Side-chain replacements in a minibinder for a Streptomyces DUF2399 protein

The target is a DUF2399 domain-containing protein from Streptomyces.

Target sequence: MVLGQPSAAAHTLLRHLHEDGARLLYHGDFDWGGLRIATVLLRSVPWHPWRYTATDYRAVAAANPSLPPLTGTPTEAPWDPALAPALTELGVRVEEETVLDLLLADLA

Starting binder sequence: GRFFLAVEFTAPASGKLRRFLLEFESESADGSSLEAYAKLLDGAKYKFAESYKIKSAEDLEQFVKFVLEIYKKARKQ

In silico complex, binder last:
Amino acid sequence: MVLGQPSAAAHTLLRHLHEDGARLLYHGDFDWGGLRIATVLLRSVPWHPWRYTATDYRAVAAANPSLPPLTGTPTEAPWDPALAPALTELGVRVEEETVLDLLLADLA
Amino acid sequence: GRFFLAVEFTAPASGKLRRFLLEFESESADGSSLEAYAKLLDGAKYKFAESYKIKSAEDLEQFVKFVLEIYKKARKQ
């Protein structure tokens, strides 16, 4: 039942919160796996990118010159058509821990 | 970790914008288990956090109940 992606029950929870009037803000890894996870969830429940666009990716990459190389099979990002091209162009991956302090500051 | 969700809403009683954080992270490389957190934010500090290891439908139901309880409490503030 439970996989490396959210389960059907987790999707149901998020849909319930959204239908009750909550706004969902999403941030995942900047890598092909992260884009796939985010895409699957978006098909089930609306969310808004939370520092999760091509502009955000380019800024993090510019600020962090030693990021690990991006690997794996490309995929698209339905929430931002510029994101997959940016990932291909710069060729580095960014894990969410790299930006965690910025995300927490947004919630303060 | 794998991804974060902030759940943002306007609390009906106070009219104030409230947020809580959900974090989803796999404990194993094959995805056979999942650790999930729900935290209620108050400024830059977490008020509480709880980790659930989800291996069954019952585990997931307990996690869902916990998140809904946090949400209901936050709506009343």

Every structure and outcome here is predicted by computation, and none is measured.

Q: The binder's R19 rests against target L107, and its L22 grazes target L14. What follows from the replacements R19Q and L22M, both in the second strand?

A: Predicted affinity holds about level, so the starting design remains the running best. Q19 keeps the contact and hydrogen-bonds to the backbone of target A108, while M22 stays peripheral. The added bond brings no evident benefit.

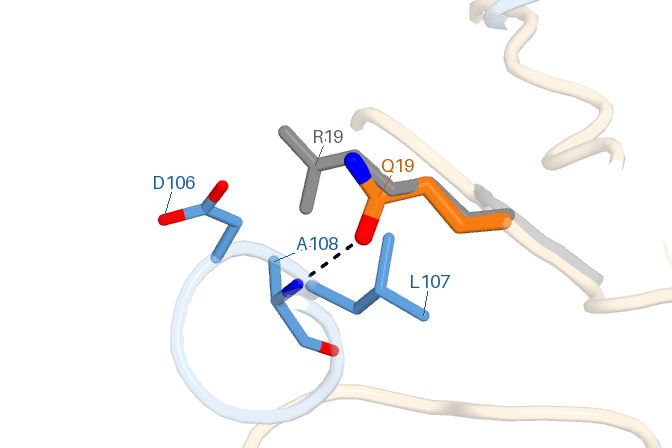
R19Q, with the old side chain gray, the new one orange, and target D106, L107 and A108 blue. Dashes in these pictures mark polar contacts in a single prediction; the description keeps to bonds found in a majority of the models.

Q: What about F4H, L34F and Y71K? In the binder's first strand, F4 pairs its backbone with target H27 and touches target E96, L100 and L103. L34 has no lasting contact, and the helix residue Y71 meets target L17 and hydrogen-bonds to target D20.

A: The variant comes out behind in the prediction. H4 loses both leucines, F34 reaches target S7, and K71 gives up target L17 while taking over binder R75's salt bridge to target D20. Lost hydrophobic contact is a likely cost.

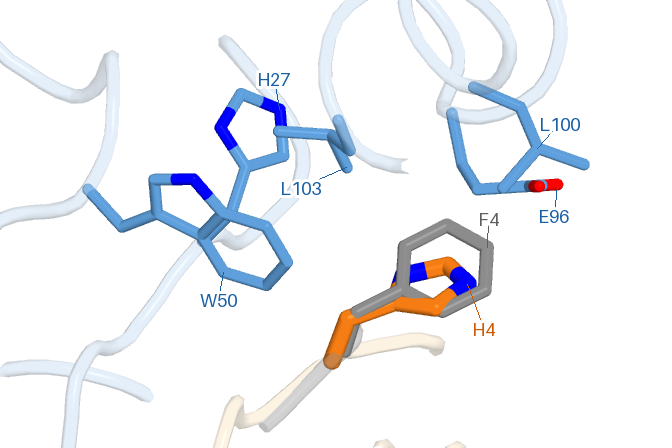
F4H beside target H27, W50, E96, L100 and L103.

Q: Binder G1 skims target D29 and E96, K39 has no regular partner, and R75 forms a salt bridge with target D20. How do G1M, K39T and R75K fare?

A: They roughly tie with the running best in the prediction and are not kept. M1 reaches target I37, T39 remains unengaged, and K75 preserves the salt bridge, as its positive charge would suggest.

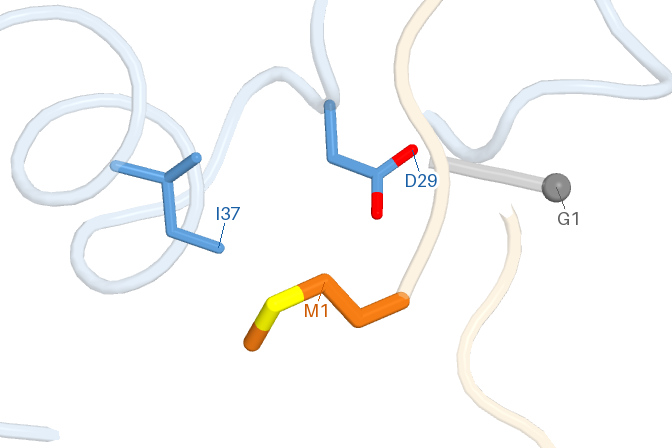
G1M near target D29 and I37, with the old binder laid onto the new pose.

Q: Binder R2 shares a backbone hydrogen bond with target D29, F9 touches target A22, and R19 meets target L107. What do R2K, F9H and R19K do?

A: Predicted affinity falls. K2 trades its bond for contact with target E96, and H9 disengages. K19 keeps its partner and bonds to the backbone of target D106, so the losses at positions 2 and 9 seem the likelier causes.

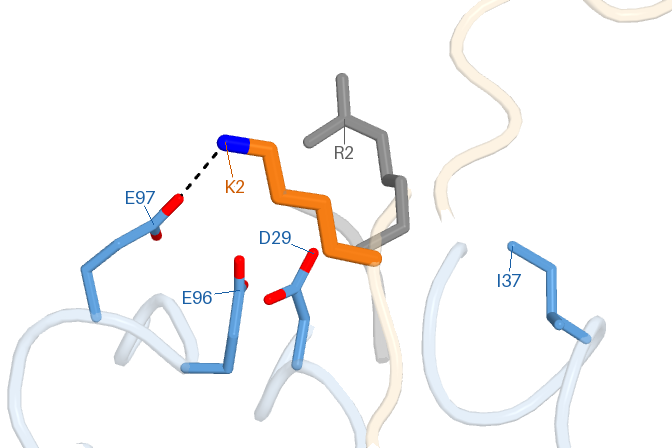
R2K with target D29, I37, E96 and E97.

Q: Suppose the replacements are G1K, R19V and G31V. Binder G1 lies lightly by target D29 and E96, R19 leans on target L107, and loop residue G31 brushes target V2, L3 and G4. What happens?

A: The variant is predicted to impair binding severely. It cannot be placed reliably on the target, so contacts offer no explanation.

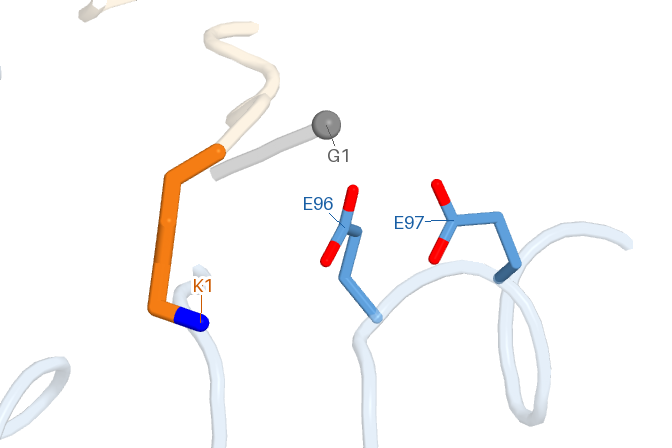
G1K near target E96 and E97, with the variant laid onto the earlier design's pose.

Q: Binder L5 touches target L14 and Y26, while A6 pairs its backbone with target L25 and contacts both that residue and target W50. Do L5F and A6S change anything?

A: Predicted affinity is about unchanged, and the starting design stays. F5 additionally reaches target L24, L41 and W47, and S6 keeps alanine's contacts. A useful ring could be offset by a polar serine in greasy surroundings, but neither is tested alone.

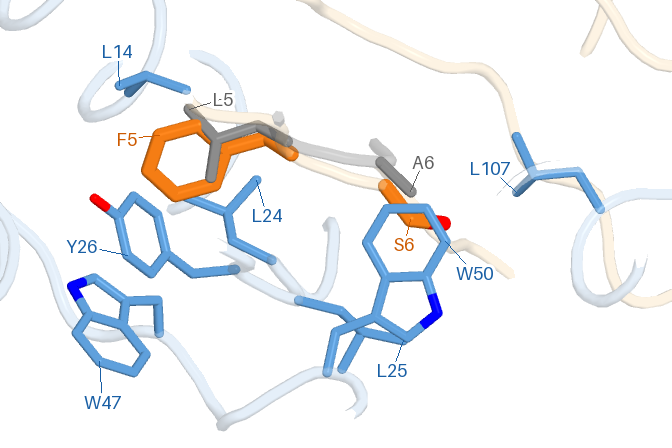
L5F and A6S among target L14, L24, L25, Y26, W47 and W50.

Q: Binder F3 lies against target P6, Y26 and I37, A6 sits by target L25 and W50, and loop residue A44 grazes target A108. Where do F3E, A6L and A44G lead?

A: This variant comes out ahead in the prediction and becomes the running best. E3 retains only target Y26, and G44 stays marginal. L6 keeps its partners and extends to target L107, which binder L21 releases. Leucine plausibly fills this hydrophobic patch better, though the gain belongs to the trio.

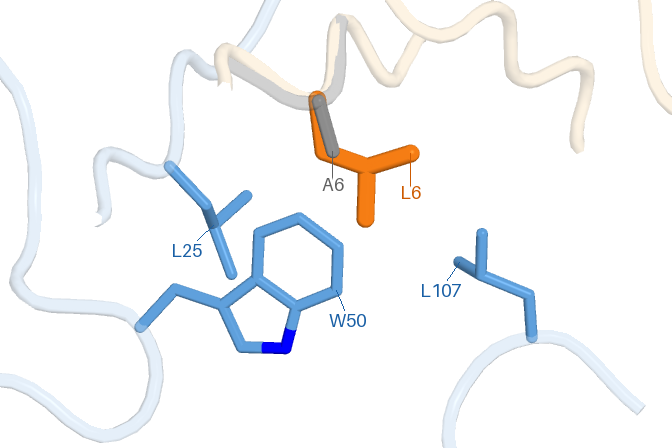
A6L with target L25, W50 and L107.

Q: Now binder E3 touches target Y26, G1 skims target D29 and E96, and R75 pairs with target D20. What comes of G1D, E3D and R75E?

A: Together they are expected to hurt. D3 gains a hydrogen bond to target Y26, but D1 lies near target E96, and E75 faces target D20 where the salt bridge was. Repulsion between acids probably outweighs the new bond.

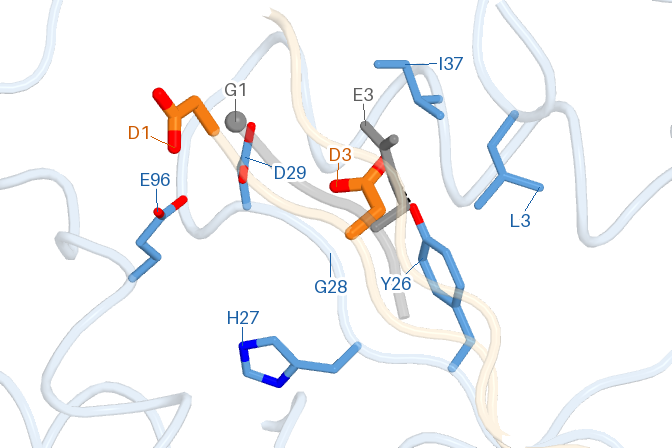
E3D and G1D near target Y26, D29, I37 and E96.

Q: Binder F4 now contacts target H27, W50, E96, L100 and L103, whereas I54 has no lasting partner. How does F4H with I54V compare?

A: Predicted affinity drops. H4 keeps the backbone pairing but loses its other contact with target H27 and lets go of target L100. Binder R19 also leaves target L107. Since V54 remains unengaged, the smaller, more polar ring is the main suspect.

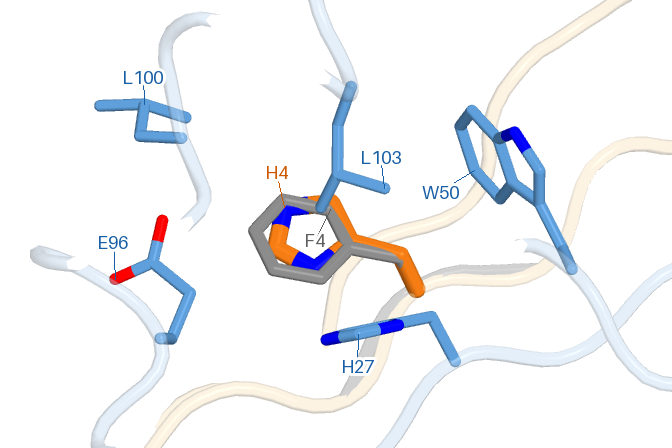
F4H amid target H27, W50, E96, L100 and L103.

Q: What if F4H, at that same patch, comes with S26I and G31Y? Binder S26 makes no regular contact, and G31 just brushes target M1.

A: The variant lands far behind in the prediction. I26 bonds backbone to backbone with target S7 and touches target A10, Y26 and I37, and Y31 meets target P6. However, H4 loses target W50, and binder R19 loses target L107. These losses may matter more than the gains, though they do not clearly explain so large a fall.

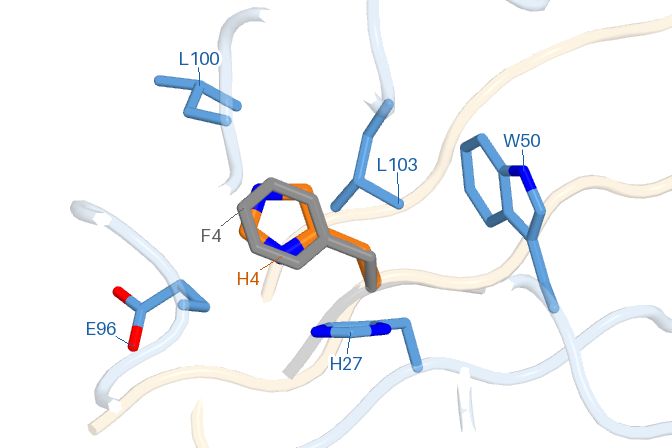
F4H and the surrounding target H27, W50, E96, L100 and L103.

Q: Binder L34, in the third strand, has no steady partner, and L60, in the helix, touches target A9. What is the effect of L34M and L60G?

A: Predicted affinity rises, and both replacements join the running best. M34 reaches target P6, while G60 nearly abandons target A9. Binder E3 gains target I37, F20 gains target L17, and F24 moves from target L3 to M1. Flexible methionine or reduced bulk in the helix may let the binder settle better.

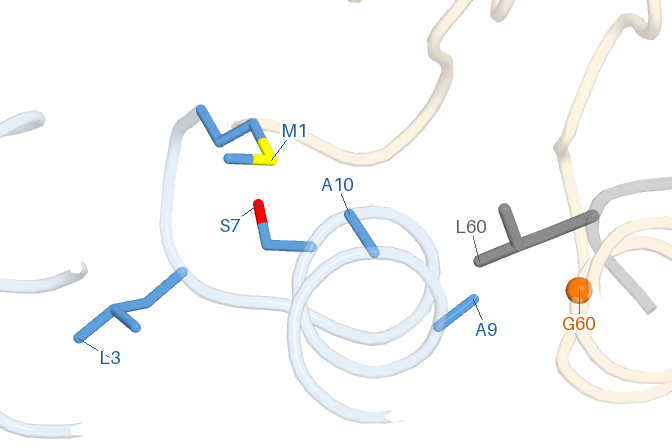
L60G near target M1, L3, S7, A9 and A10.

Q: Binder S56 grazes target Q5 from a loop, and Y71 lies against target L17 and D20, hydrogen-bonding to the latter. How do S56A and Y71K turn out?

A: They are expected to hurt greatly, and no dependable bound arrangement emerges. Both variants containing Y71K fare poorly, suggesting that lysine cannot stand in for the aromatic ring, although neither isolates it.

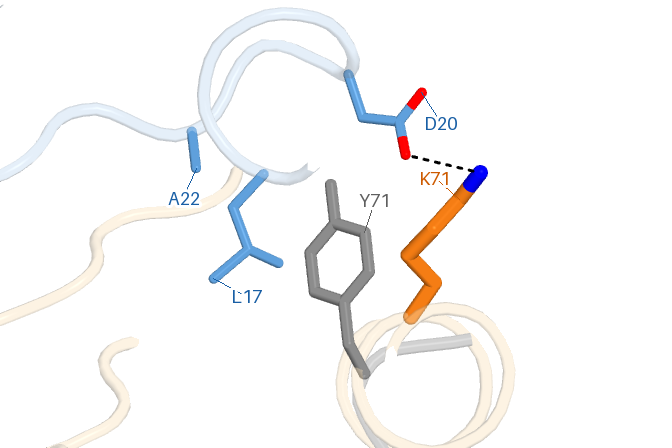
Y71K with target L17, D20 and A22.

Q: Binder R2 now touches target E96 and bonds to it through the backbone, while F24 meets target M1 and A10. What about R2M and F24Y?

A: The pair is predicted to impair binding. M2 keeps the contact without the bond, Y24 loses target M1, and binder F63 and L68 release target L13 and H16, respectively. The added hydroxyl may disturb this largely nonpolar face.

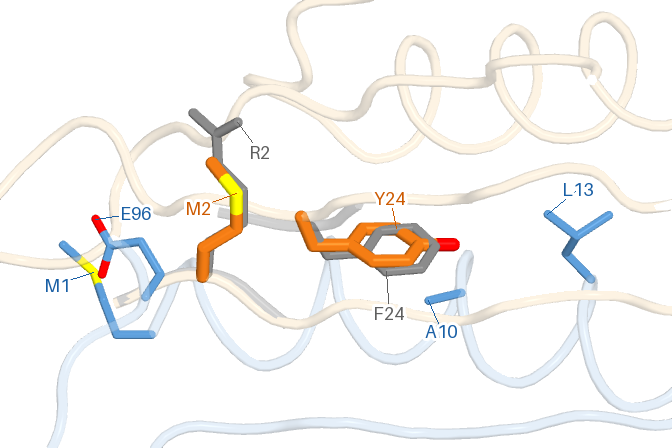
R2M and F24Y with target M1, A10, L13 and E96.

Q: Binder E3 bonds to the backbone of target M1 and touches target Y26 and I37, and V64 sits against target A9 and L13. What do E3G and V64T bring?

A: Predicted affinity declines. G3 makes only glancing contacts, T64 keeps just target L13, and binder F4 loses target W50. Glycine probably loosens the first strand, and threonine may be too polar for its site.

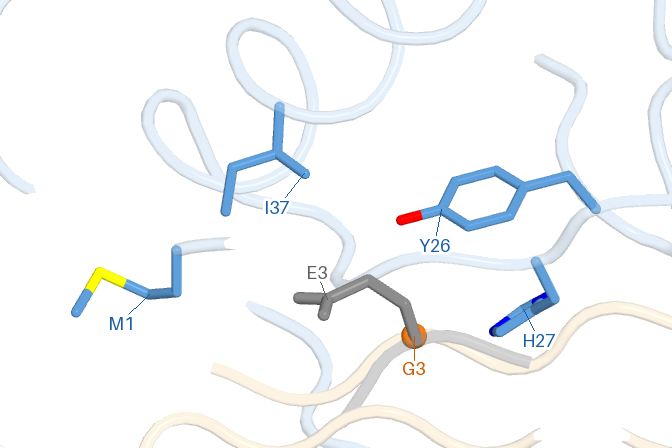
E3G beside target M1, Y26, H27 and I37.

Q: Binder E8 holds target R23 by a backbone hydrogen bond and a salt bridge, and also touches target L25. Loop residue S33 skims target P6. How do E8T and S33R perform?

A: They come out behind in the prediction. T8 retains only the backbone bond, and R33 finds no lasting partner. The lost side-chain contacts at position 8 could be responsible, but so could arginine in the loop.

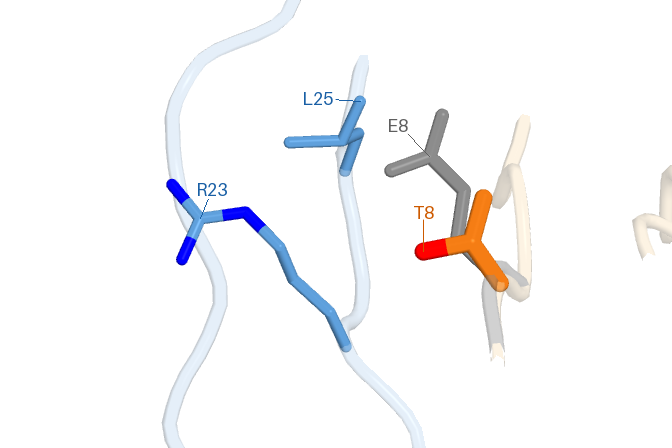
E8T with target R23 and L25.

Q: Binder G31 brushes target V2 and P6, and F63 rests on target L13. What follows from G31E and F63R?

A: Predicted affinity falls steeply. Neither new residue engages the target, the binder shifts, and its M34 loses target P6. Charge on the helix's hydrophobic face is one plausible cause. The loop may also need glycine's flexibility, since every variant replacing G31 falls far behind.

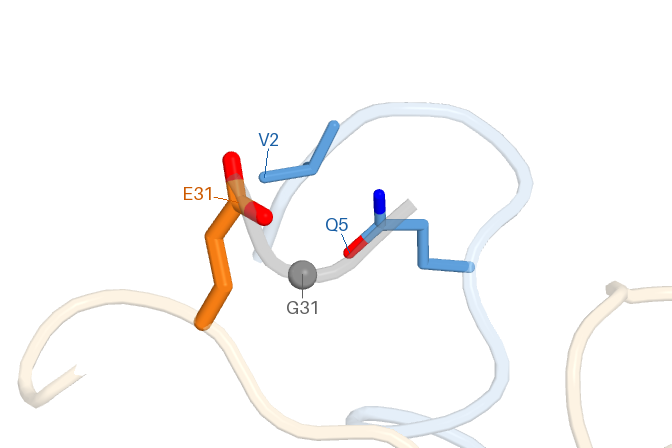
G31E near target V2 and Q5.

Q: Binder R2 contacts and bonds to target E96, and E8 engages target R23 and L25. Where do R2Q and E8P leave the design?

A: They are predicted to improve binding and enter the running best. Q2 still touches target E96 and P8 still touches target L25, but both hydrogen bonds and the salt bridge disappear. Binder V7 leaves target L17 and L24 and takes over target A22 from F9, while L22 gains target L13 and V64 gains target T12. Proline may stiffen the strand's end favorably, though the contacts alone do not explain the gain.

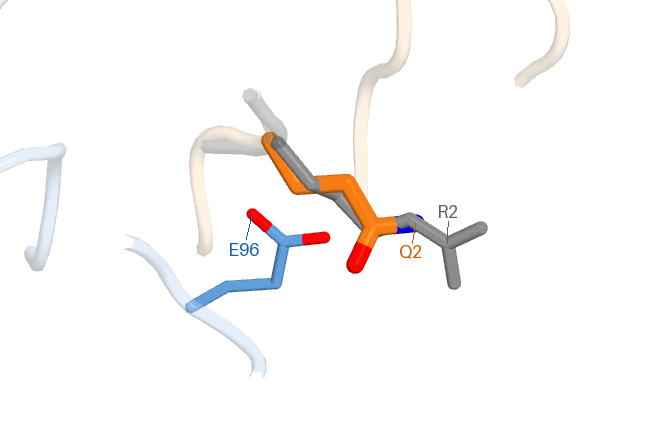
R2Q beside target E96.

Q: Binder E3 touches target M1, Y26 and I37 and bonds to the backbone of the first, while binder L41 meets target L107. What do E3R and L41Y do?

A: The combination is expected to hurt. R3 keeps target Y26 and I37 but loses target M1, and Y41 finds no additional partner. Releasing the target's N-terminus may be the cost.

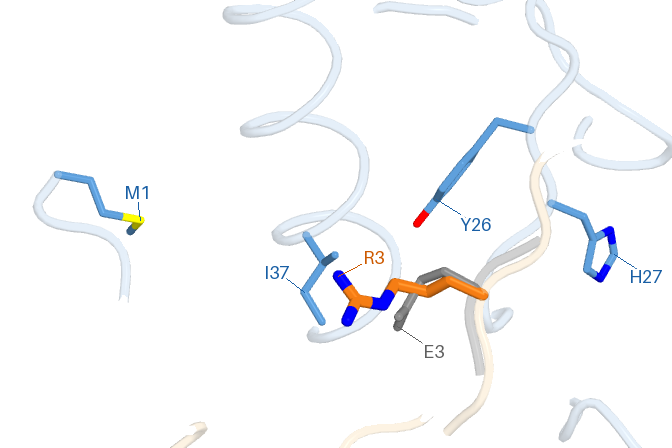
E3R with target M1, Y26, H27 and I37.

The overall best design carries R2Q, F3E, A6L, E8P, L34M, A44G and L60G. It comes out far ahead of the start in the prediction, with a confidently modelled interface.

Final binder sequence: GQEFLLVPFTAPASGKLRRFLLEFESESADGSSMEAYAKLLDGGKYKFAESYKIKSAEDGEQFVKFVLEIYKKARKQ

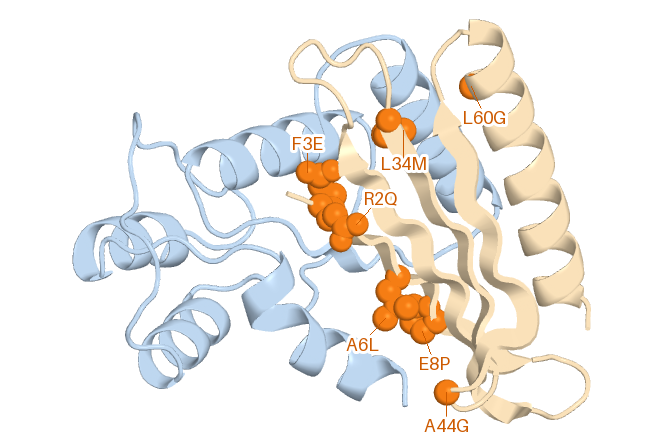
The final complex, with the target pale blue, the binder pale orange, and side chains that differ from the start as orange spheres.

The predictions favor a binder whose first strand pairs with the backbone of target H27 and L25 through positions 4 and 6. Hydrophobic side chains surround that pairing: phenylalanine at 4 against target W50 and L103, leucine at 5 against target L14 and Y26, and leucine at 6 reaching target L107. Glutamate at 3 suits the site by target M1, Y26 and I37, with glutamine at 2 and proline at 8 at either end.

Beyond the strand, they favor binder R19 by target L107, M34 by target P6, and a largely nonpolar helix face of F63, V64, V67, L68 and Y71 over target L13 and L17. Because replacements always come in groups, each preference is an inference. On that evidence, the binder should avoid histidine at 4, charged residues at 63 or 71, acids facing target D20 and E96, and the loss of glycine at 31.